Substitutions in a nanobody designed against a cyclic nucleotide-binding domain protein

A tyrosine on one of the target's helices lay within a site that mixed aromatic side chains with a patch of glutamates. The target was a cyclic nucleotide-binding domain protein from Alteromonadales, possibly represented by a single domain. All structures and binding changes described here were computed, with each variant judged on its predicted interface, and none was measured.

Target sequence: MTVLSAFTPQSATELAIKPLWQYLLSLGAKPAALTPLLTQARILEPQPNELLLSQGEQQTSAYYVVDGIVRACHYAQEGTERCKEFYFEGELCFLYISWLKQEVAPYQLEAVTRCKLVQMPLSILDDAGMQGVQLALLKQQLLYKEQKEAFLLLNTPEQRYLYLLEHFPLWVARLTHAQLANYIGITAISLSRIRKRLQDSR

Starting nanobody (VHH) sequence: QVQLVESGGGLVRTGGSLRLSCAASGSTFSNNPIKWYRQAPGLQREWIATIYPTGSASYASSVEGRFTGSRENEETVYLYLNNLEPEDTAVYYCEVFIKFLFQSYWGQGTQVTVSS

A model of the two together, with the target as the first chain:
């Protein structure tokens, strides 16, 4: 059934969801399983710091990032922020542990920048025609988390920052130094000292 | 195994235009940003543009307004170089970074030469 794999939008809403539609197809979605997106997906344009999911709430949606940056953070009772992940254009943003365990969100999702997002009901992933998508998402998440864990365990703080400079230049350009430090598991003060040492050794 | 191939370089006069392409071969990596870099002789490699899977793009200030990136399909990205200056002379590379593999893949580069 190849004729239905081509998505030709007929409205502004259909055009806006096209990137999410094509992304899910690329992960193995059956075209018929994507039909609910035509009526159930919503376009959101949150401002910086606007919440998409509050810590402690039930997760019911995933967010495809068309433009901007989203982050997942934990806020402790004393107000301390722990940022676990950043999501950039082309990523489908949601909390896997809440999805897999059917538990409330242990992290908050919030816009870092002004964003353009396509919100979809997370339940769409449960359709039988979405089994390929689930497998692809789980494989990608597992590979990513395994490699990030190894990255953090096997590298010094300076080596981690040098790796970001070489391989993540868009993150370096678009995130604050405090956010970069959080991502590589060091303090902003430690990162400042590393950056000064690297600048002085030029 | 991801392989990238750049093409479209050549010799042009100041003020001229070129279209570079970056094609993936051997695999499909449809949901990854494609980045363009350039390296002039004796200088460090410079990031110049990123074309996201969503169709949006970002540019370095040195080329903004003159260079335009577009994604043609899942396997091909273009970079349109307009109003070229001699300082744009460099080898142009495309790169894909695959976040969940923690790995970059680079092409061999295509030479752009801008004569005065």

Numbering is sequential along each chain and follows no antibody scheme. All substitutions were in the nanobody, and each step was compared with the parent sequence, the best design up to that point.

1. Phe97Tyr/Phe100Leu, both in CDR3, ranked far worse. Phe97 had rested against target His167 and Phe168. Phe100 had lain along the helix bearing target Gln140, Leu143 and Tyr144, with a backbone hydrogen bond to that tyrosine. The variant could not be placed reliably, so the added hydroxyl and the lost ring could not be assessed separately.

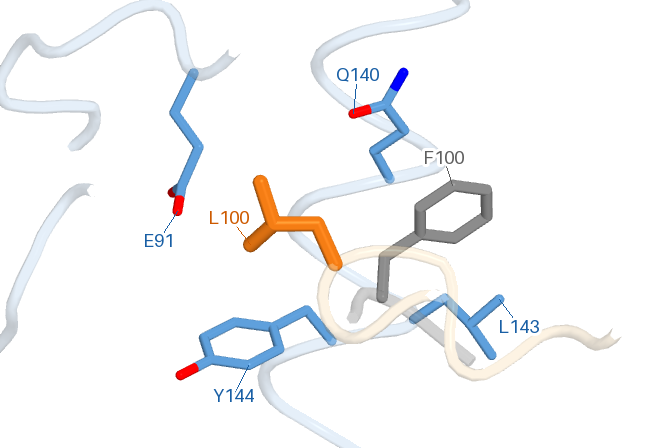
Phe100Leu near target Gln140, Leu143 and Tyr144, with the old side chain in gray, the new one in orange and target residues in blue. Only one of the repeated predictions is pictured each time, with dashes for its possible hydrogen bonds; only those that persist from model to model count as bonds in the text.

2. Phe102Ile, in CDR3, was strongly disfavored by the calculation. The ring had occupied a pocket formed by target Tyr144, Gln147, Lys148, Phe151, Tyr163 and Phe168, while its backbone hydrogen-bonded to Tyr163. No dependable binding mode emerged with isoleucine, suggesting that a smaller, branched hydrophobic group was a poor match for this largely aromatic pocket.

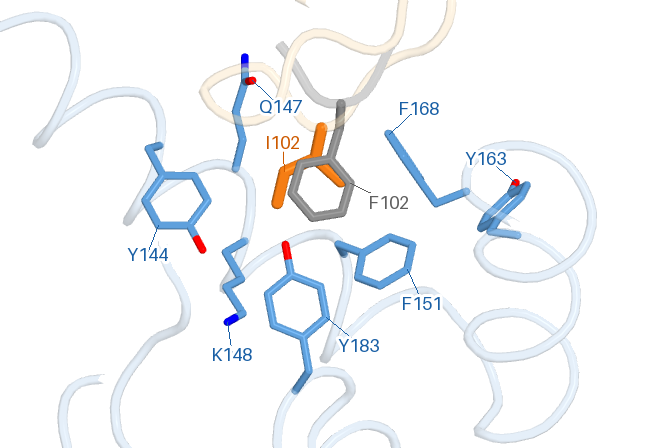
Phe102Ile among target Tyr144, Phe151, Tyr163 and Phe168.

3. With Phe97Val/Phe100Gly, predicted binding was much weaker. The pair removed the rings that had met target His167 and Phe168 on one side and the Tyr144 helix on the other. The model of the complex became uncertain. Lost contact surface or glycine's flexibility could have contributed.

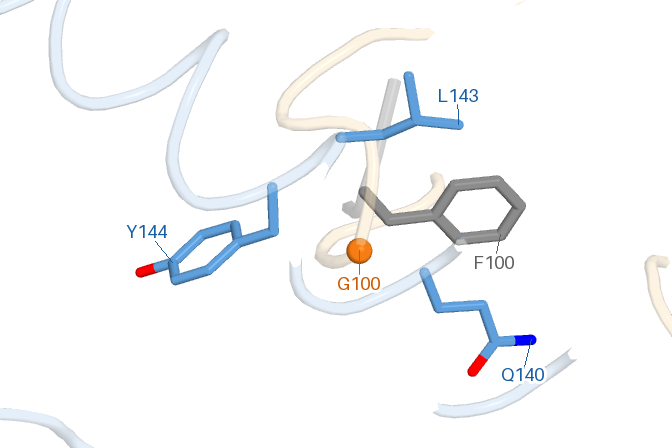
Phe100Gly beside target Gln140, Leu143 and Tyr144.

4. Ser56Met, in CDR2, ranked better. Serine had made no consistent contact, whereas methionine reached target Asp67. The longer, flexible side chain probably added some packing at the edge of the site. This variant became the parent sequence.

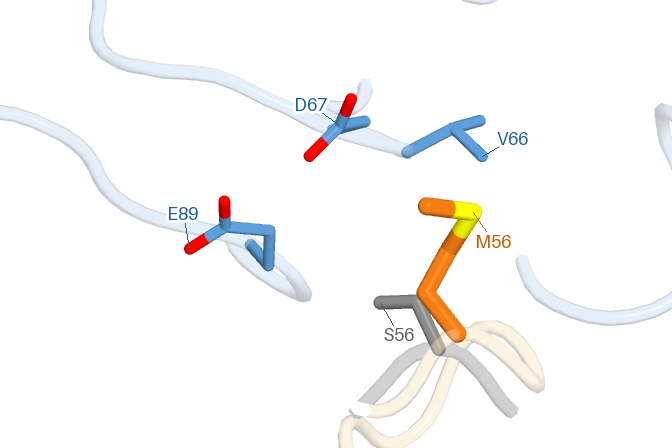
Ser56Met near target Val66, Asp67 and Glu89.

5. Phe100Met was predicted to bind far worse. Methionine kept the hydrophobic character of the ring that had covered target Gln140, Leu143 and Tyr144, but the variant's position on the target was unresolved. In this parent sequence, a flexible nonpolar chain apparently could not stand in for phenylalanine.

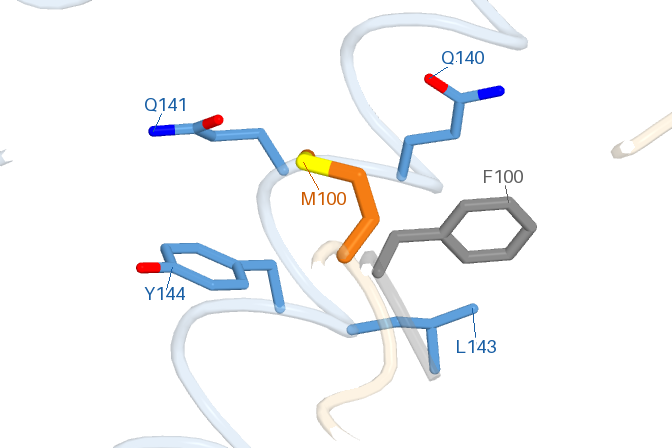
Phe100Met alongside target Gln140, Gln141, Leu143 and Tyr144.

6. The calculation strongly disfavored Phe100Gln/Leu101Phe. The pair shifted the ring one position along CDR3, from its seat on the Tyr144 helix to a position where leucine had only grazed target Leu143 and Gln147. No trustworthy complex resulted, as with the earlier replacements of Phe100, and the effect of Leu101Phe alone remained unknown.

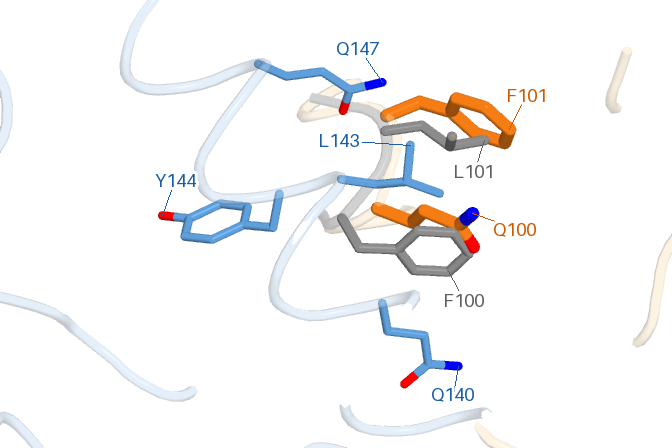
Phe100Gln/Leu101Phe with target Gln140, Leu143, Tyr144 and Gln147.

7. Predicted binding was stronger with Glu95Gln/Leu101Glu, both in CDR3. Both positions remained peripheral: Gln95 brushed target Pro169 as well as His167, and Glu101 brushed only Gln147. Elsewhere, nanobody Gln103 gained packing against His167, and the Ser104 backbone gained a hydrogen bond to it. Nanobody Asn31 exchanged its hydrogen bond to the target Gly90 backbone for one to Ser26, while Trp47 and Thr50 lost contact with target Leu170. The benefit may have come from this resettling of the interface, and both substitutions were carried forward.

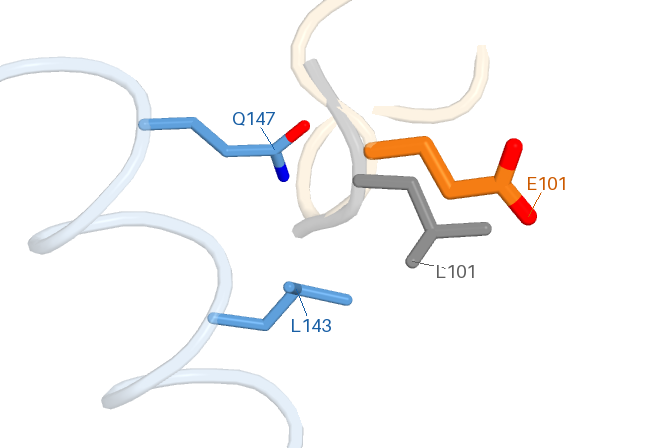
Leu101Glu next to target Leu143 and Gln147.

8. Phe102Glu ranked far below the parent sequence. It put a carboxylate in place of the ring enclosed by target Tyr144, Phe151, Tyr163 and Phe168, and no reliable arrangement was found. Burying a charge there would probably be costly, even with target Lys148 nearby.

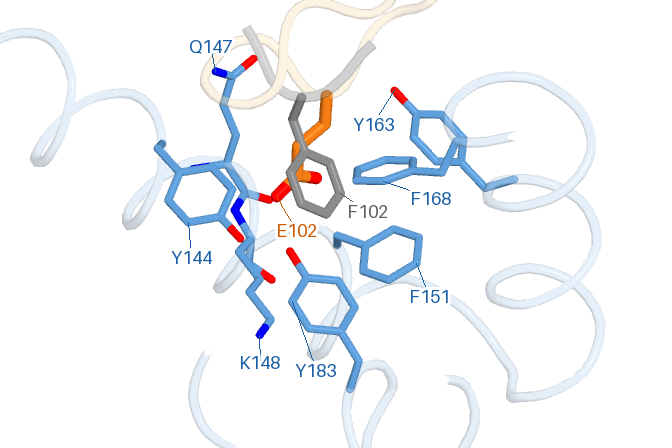
Phe102Glu laid onto the earlier design's pose, among target Tyr144, Lys148, Phe151, Tyr163 and Phe168.

9. Lys35Glu/Tyr52Leu, in CDR1 and CDR2 respectively, was strongly favored by the calculation. Glu35 lay against target Leu170, as the lysine had. Leu52 kept the contact with target Glu89 but gave up the tyrosine's hydrogen bond to Arg174. These contacts did not explain the large gain, and the charge reversal was not tested apart from the ring removal. Both substitutions entered the parent sequence.

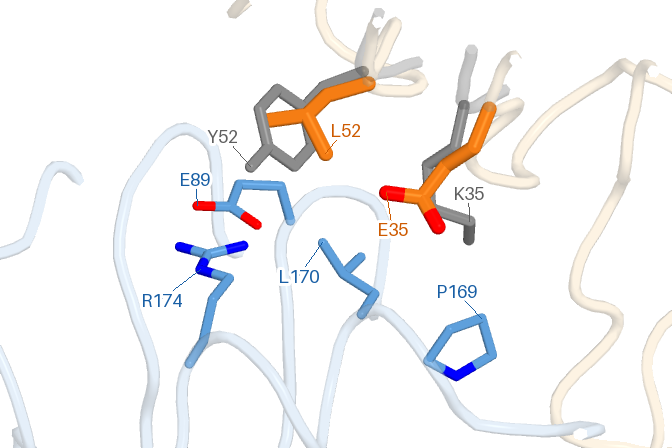
Tyr52Leu and Lys35Glu with target Glu89, Pro169, Leu170 and Arg174.

10. Phe100Ser left predicted binding essentially unchanged. Serine lost the contact with target Leu143 but still met Gln140 and kept the backbone hydrogen bonds to Tyr144 and Gln147. By this stage Phe100 no longer packed against Tyr144, so the interface may have depended less on the ring than it had earlier. The parent sequence retained phenylalanine.

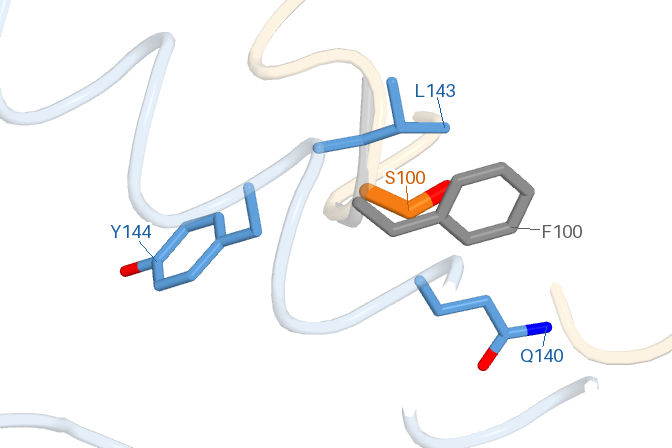
Phe100Ser beside target Gln140, Leu143 and Tyr144.

11. Gln95Ser/Phe102Trp was predicted to bind much worse. Ser95 lost a faint contact with target Pro169, while Trp102 kept every pocket contact and also reached target Tyr183. However, nanobody Thr54 lost its hydrogen bond to the target Val66 backbone and its packing on Glu89, and Gln103 left target His167. New contacts from Thr50 to target Leu170 and from Ser104 to His167 did not compensate. The larger ring may have displaced the nanobody, although its effect was not isolated.

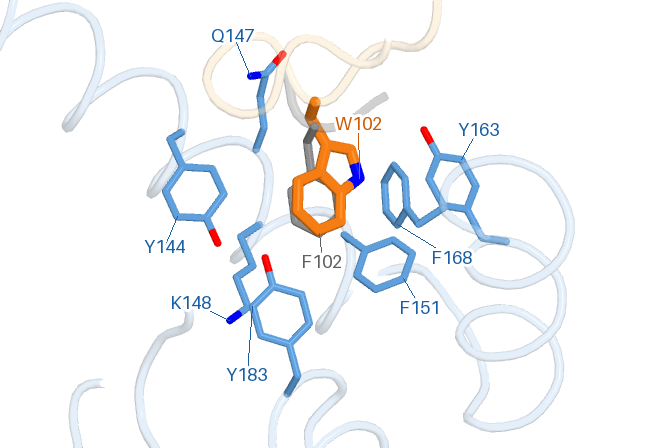
Phe102Trp among target Tyr144, Phe151, Tyr163, Phe168 and Tyr183.

12. For Phe102Asp, predicted binding was far weaker, and the complex could not be modelled with confidence. Aspartate offered little surface to the target's aromatic pocket and, like glutamate, would presumably have had to shed water to enter it.

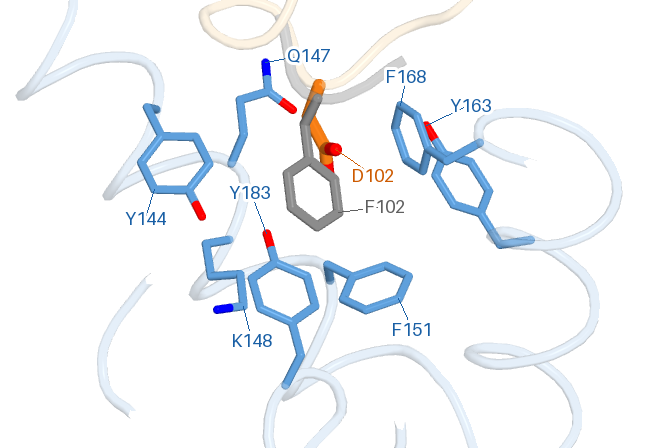
Phe102Asp with target Tyr144, Lys148, Phe151, Tyr163 and Phe168.

13. Asn31Asp/Lys99Leu, in CDR1 and CDR3, ranked far worse. Asn31 had touched target Tyr23 and hydrogen-bonded to Ser26. Lys99 had formed salt bridges with target Glu85 and Glu91, donated a hydrogen bond to the Phe86 backbone and rested against Tyr144 and Trp171. The variant had no well-defined placement. Leucine could supply none of the lysine's polar interactions, making it the likelier cause, although Asn31Asp may have contributed.

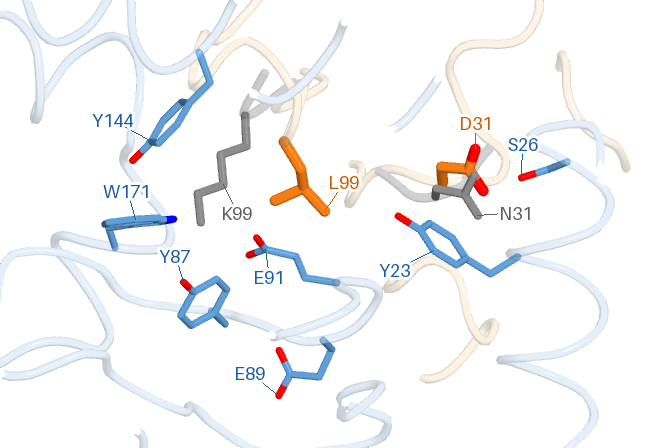
Lys99Leu and Asn31Asp laid onto the earlier design's pose, with target Tyr23, Ser26, Glu91, Tyr144 and Trp171.

14. Thr54Ser/Phe102Leu, in CDR2 and CDR3, was disfavored. Thr54 had fitted against target Tyr64, Val66 and Glu89 and hydrogen-bonded to the Val66 backbone, whereas serine only skimmed Val66. Leu102 kept its backbone bond to target Tyr163 but no longer packed against that residue or Phe151. Nanobody Pro53, Phe100 and Gln103 also lost interactions, while Ser104 gained a hydrogen bond to target His167. Both smaller side chains probably fitted more loosely.

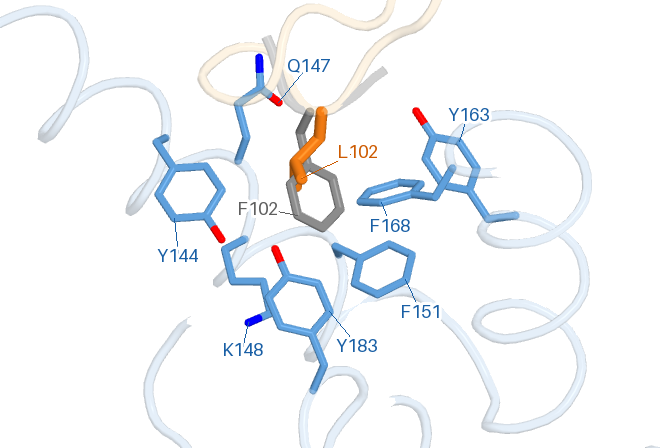
Phe102Leu among target Tyr144, Phe151, Tyr163 and Phe168.

15. Predicted binding fell sharply with Pro53Val/Phe102Ile, again in CDR2 and CDR3. Val53 lost the proline's contact with target Gly90, and neighboring Thr54 lost Tyr64, Glu89 and its bond to Val66, suggesting that proline had helped shape the loop. Ile102, like leucine, lacked packing against target Phe151 and Tyr163. New hydrogen bonds from Gln95 and Ser104 to target His167 did not offset these losses.

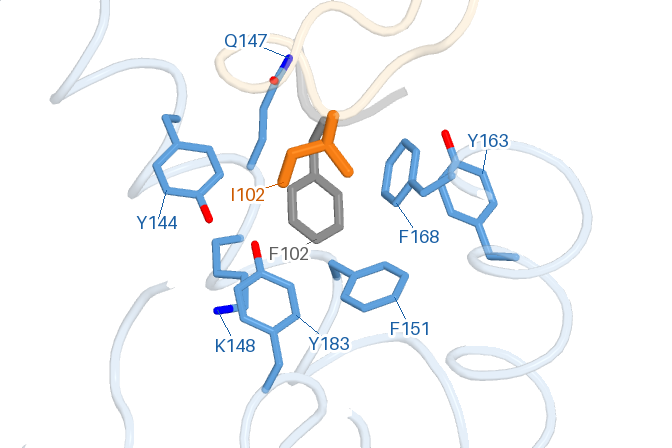
Phe102Ile with target Tyr144, Gln147, Phe151, Tyr163 and Phe168.

16. Phe100Lys ranked worse. Lysine kept only the contact with target Gln140, losing Leu143 and the backbone hydrogen bonds to Tyr144 and Gln147, although the Phe102 backbone gained a bond to Gln147. Serine had preserved both bonds in the same parent sequence, so the penalty plausibly arose from a disturbed backbone more than from the missing ring.

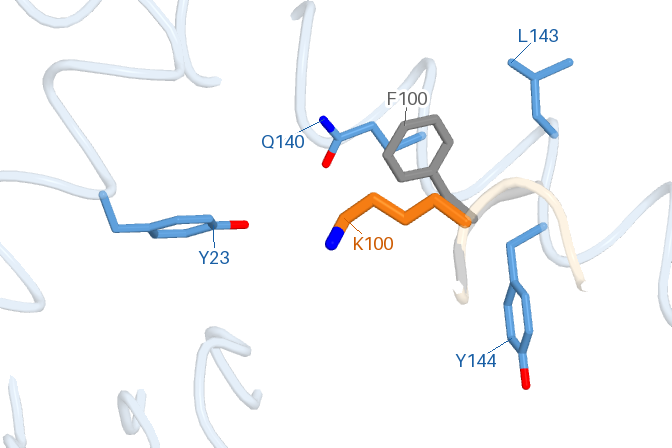
Phe100Lys near target Tyr23, Gln140, Leu143 and Tyr144.

The best design overall came from step 9 and carried Lys35Glu/Tyr52Leu/Ser56Met/Glu95Gln/Leu101Glu. It ranked far better than the starting nanobody, and its interface was predicted with confidence, although the Met56 contact from step 4 was not among its consistent contacts.

Final nanobody sequence: QVQLVESGGGLVRTGGSLRLSCAASGSTFSNNPIEWYRQAPGLQREWIATILPTGMASYASSVEGRFTGSRENEETVYLYLNNLEPEDTAVYYCQVFIKFEFQSYWGQGTQVTVSS

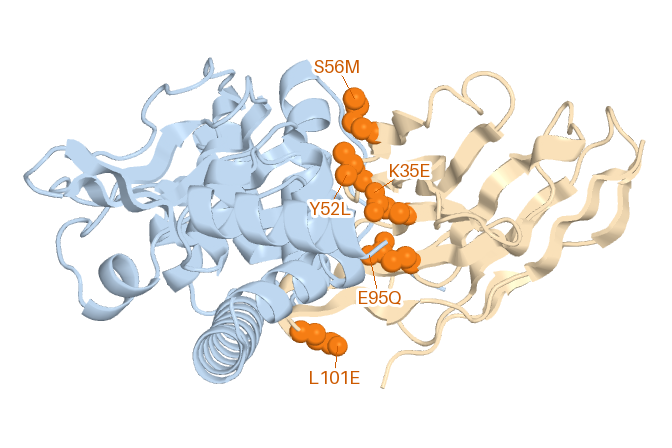
The final complex, with the target in pale blue, the nanobody in pale orange and side chains that differ from the start as orange spheres.

The predictions favored an interface built around CDR3. The clearest preference was for phenylalanine at nanobody position 102, in the pocket lined by target Tyr144, Phe151, Tyr163 and Phe168. Isoleucine and acidic residues were disfavored there on their own, and leucine and tryptophan in combination with other substitutions. Lys99 supplied a long, positively charged side chain for target Glu85 and Glu91, and Phe97 an aromatic face for Phe168 and Trp171, although neither was changed alone. Position 100 appeared to need its backbone hydrogen-bonded to the Tyr144 helix. Phenylalanine was the safest choice, serine was tolerated in the final design, and lysine and methionine were disfavored where tested.

In CDR2, the predictions favored keeping Pro53 and Thr54 against target Gly90, Tyr64 and Val66. The gains came around this core, from Met56 and from the pairs Gln95 with Glu101 and Glu35 with Leu52. For this target, the calculation favored varying such peripheral positions while avoiding a change of size or charge at 102 or the loss of the positive charge at 99.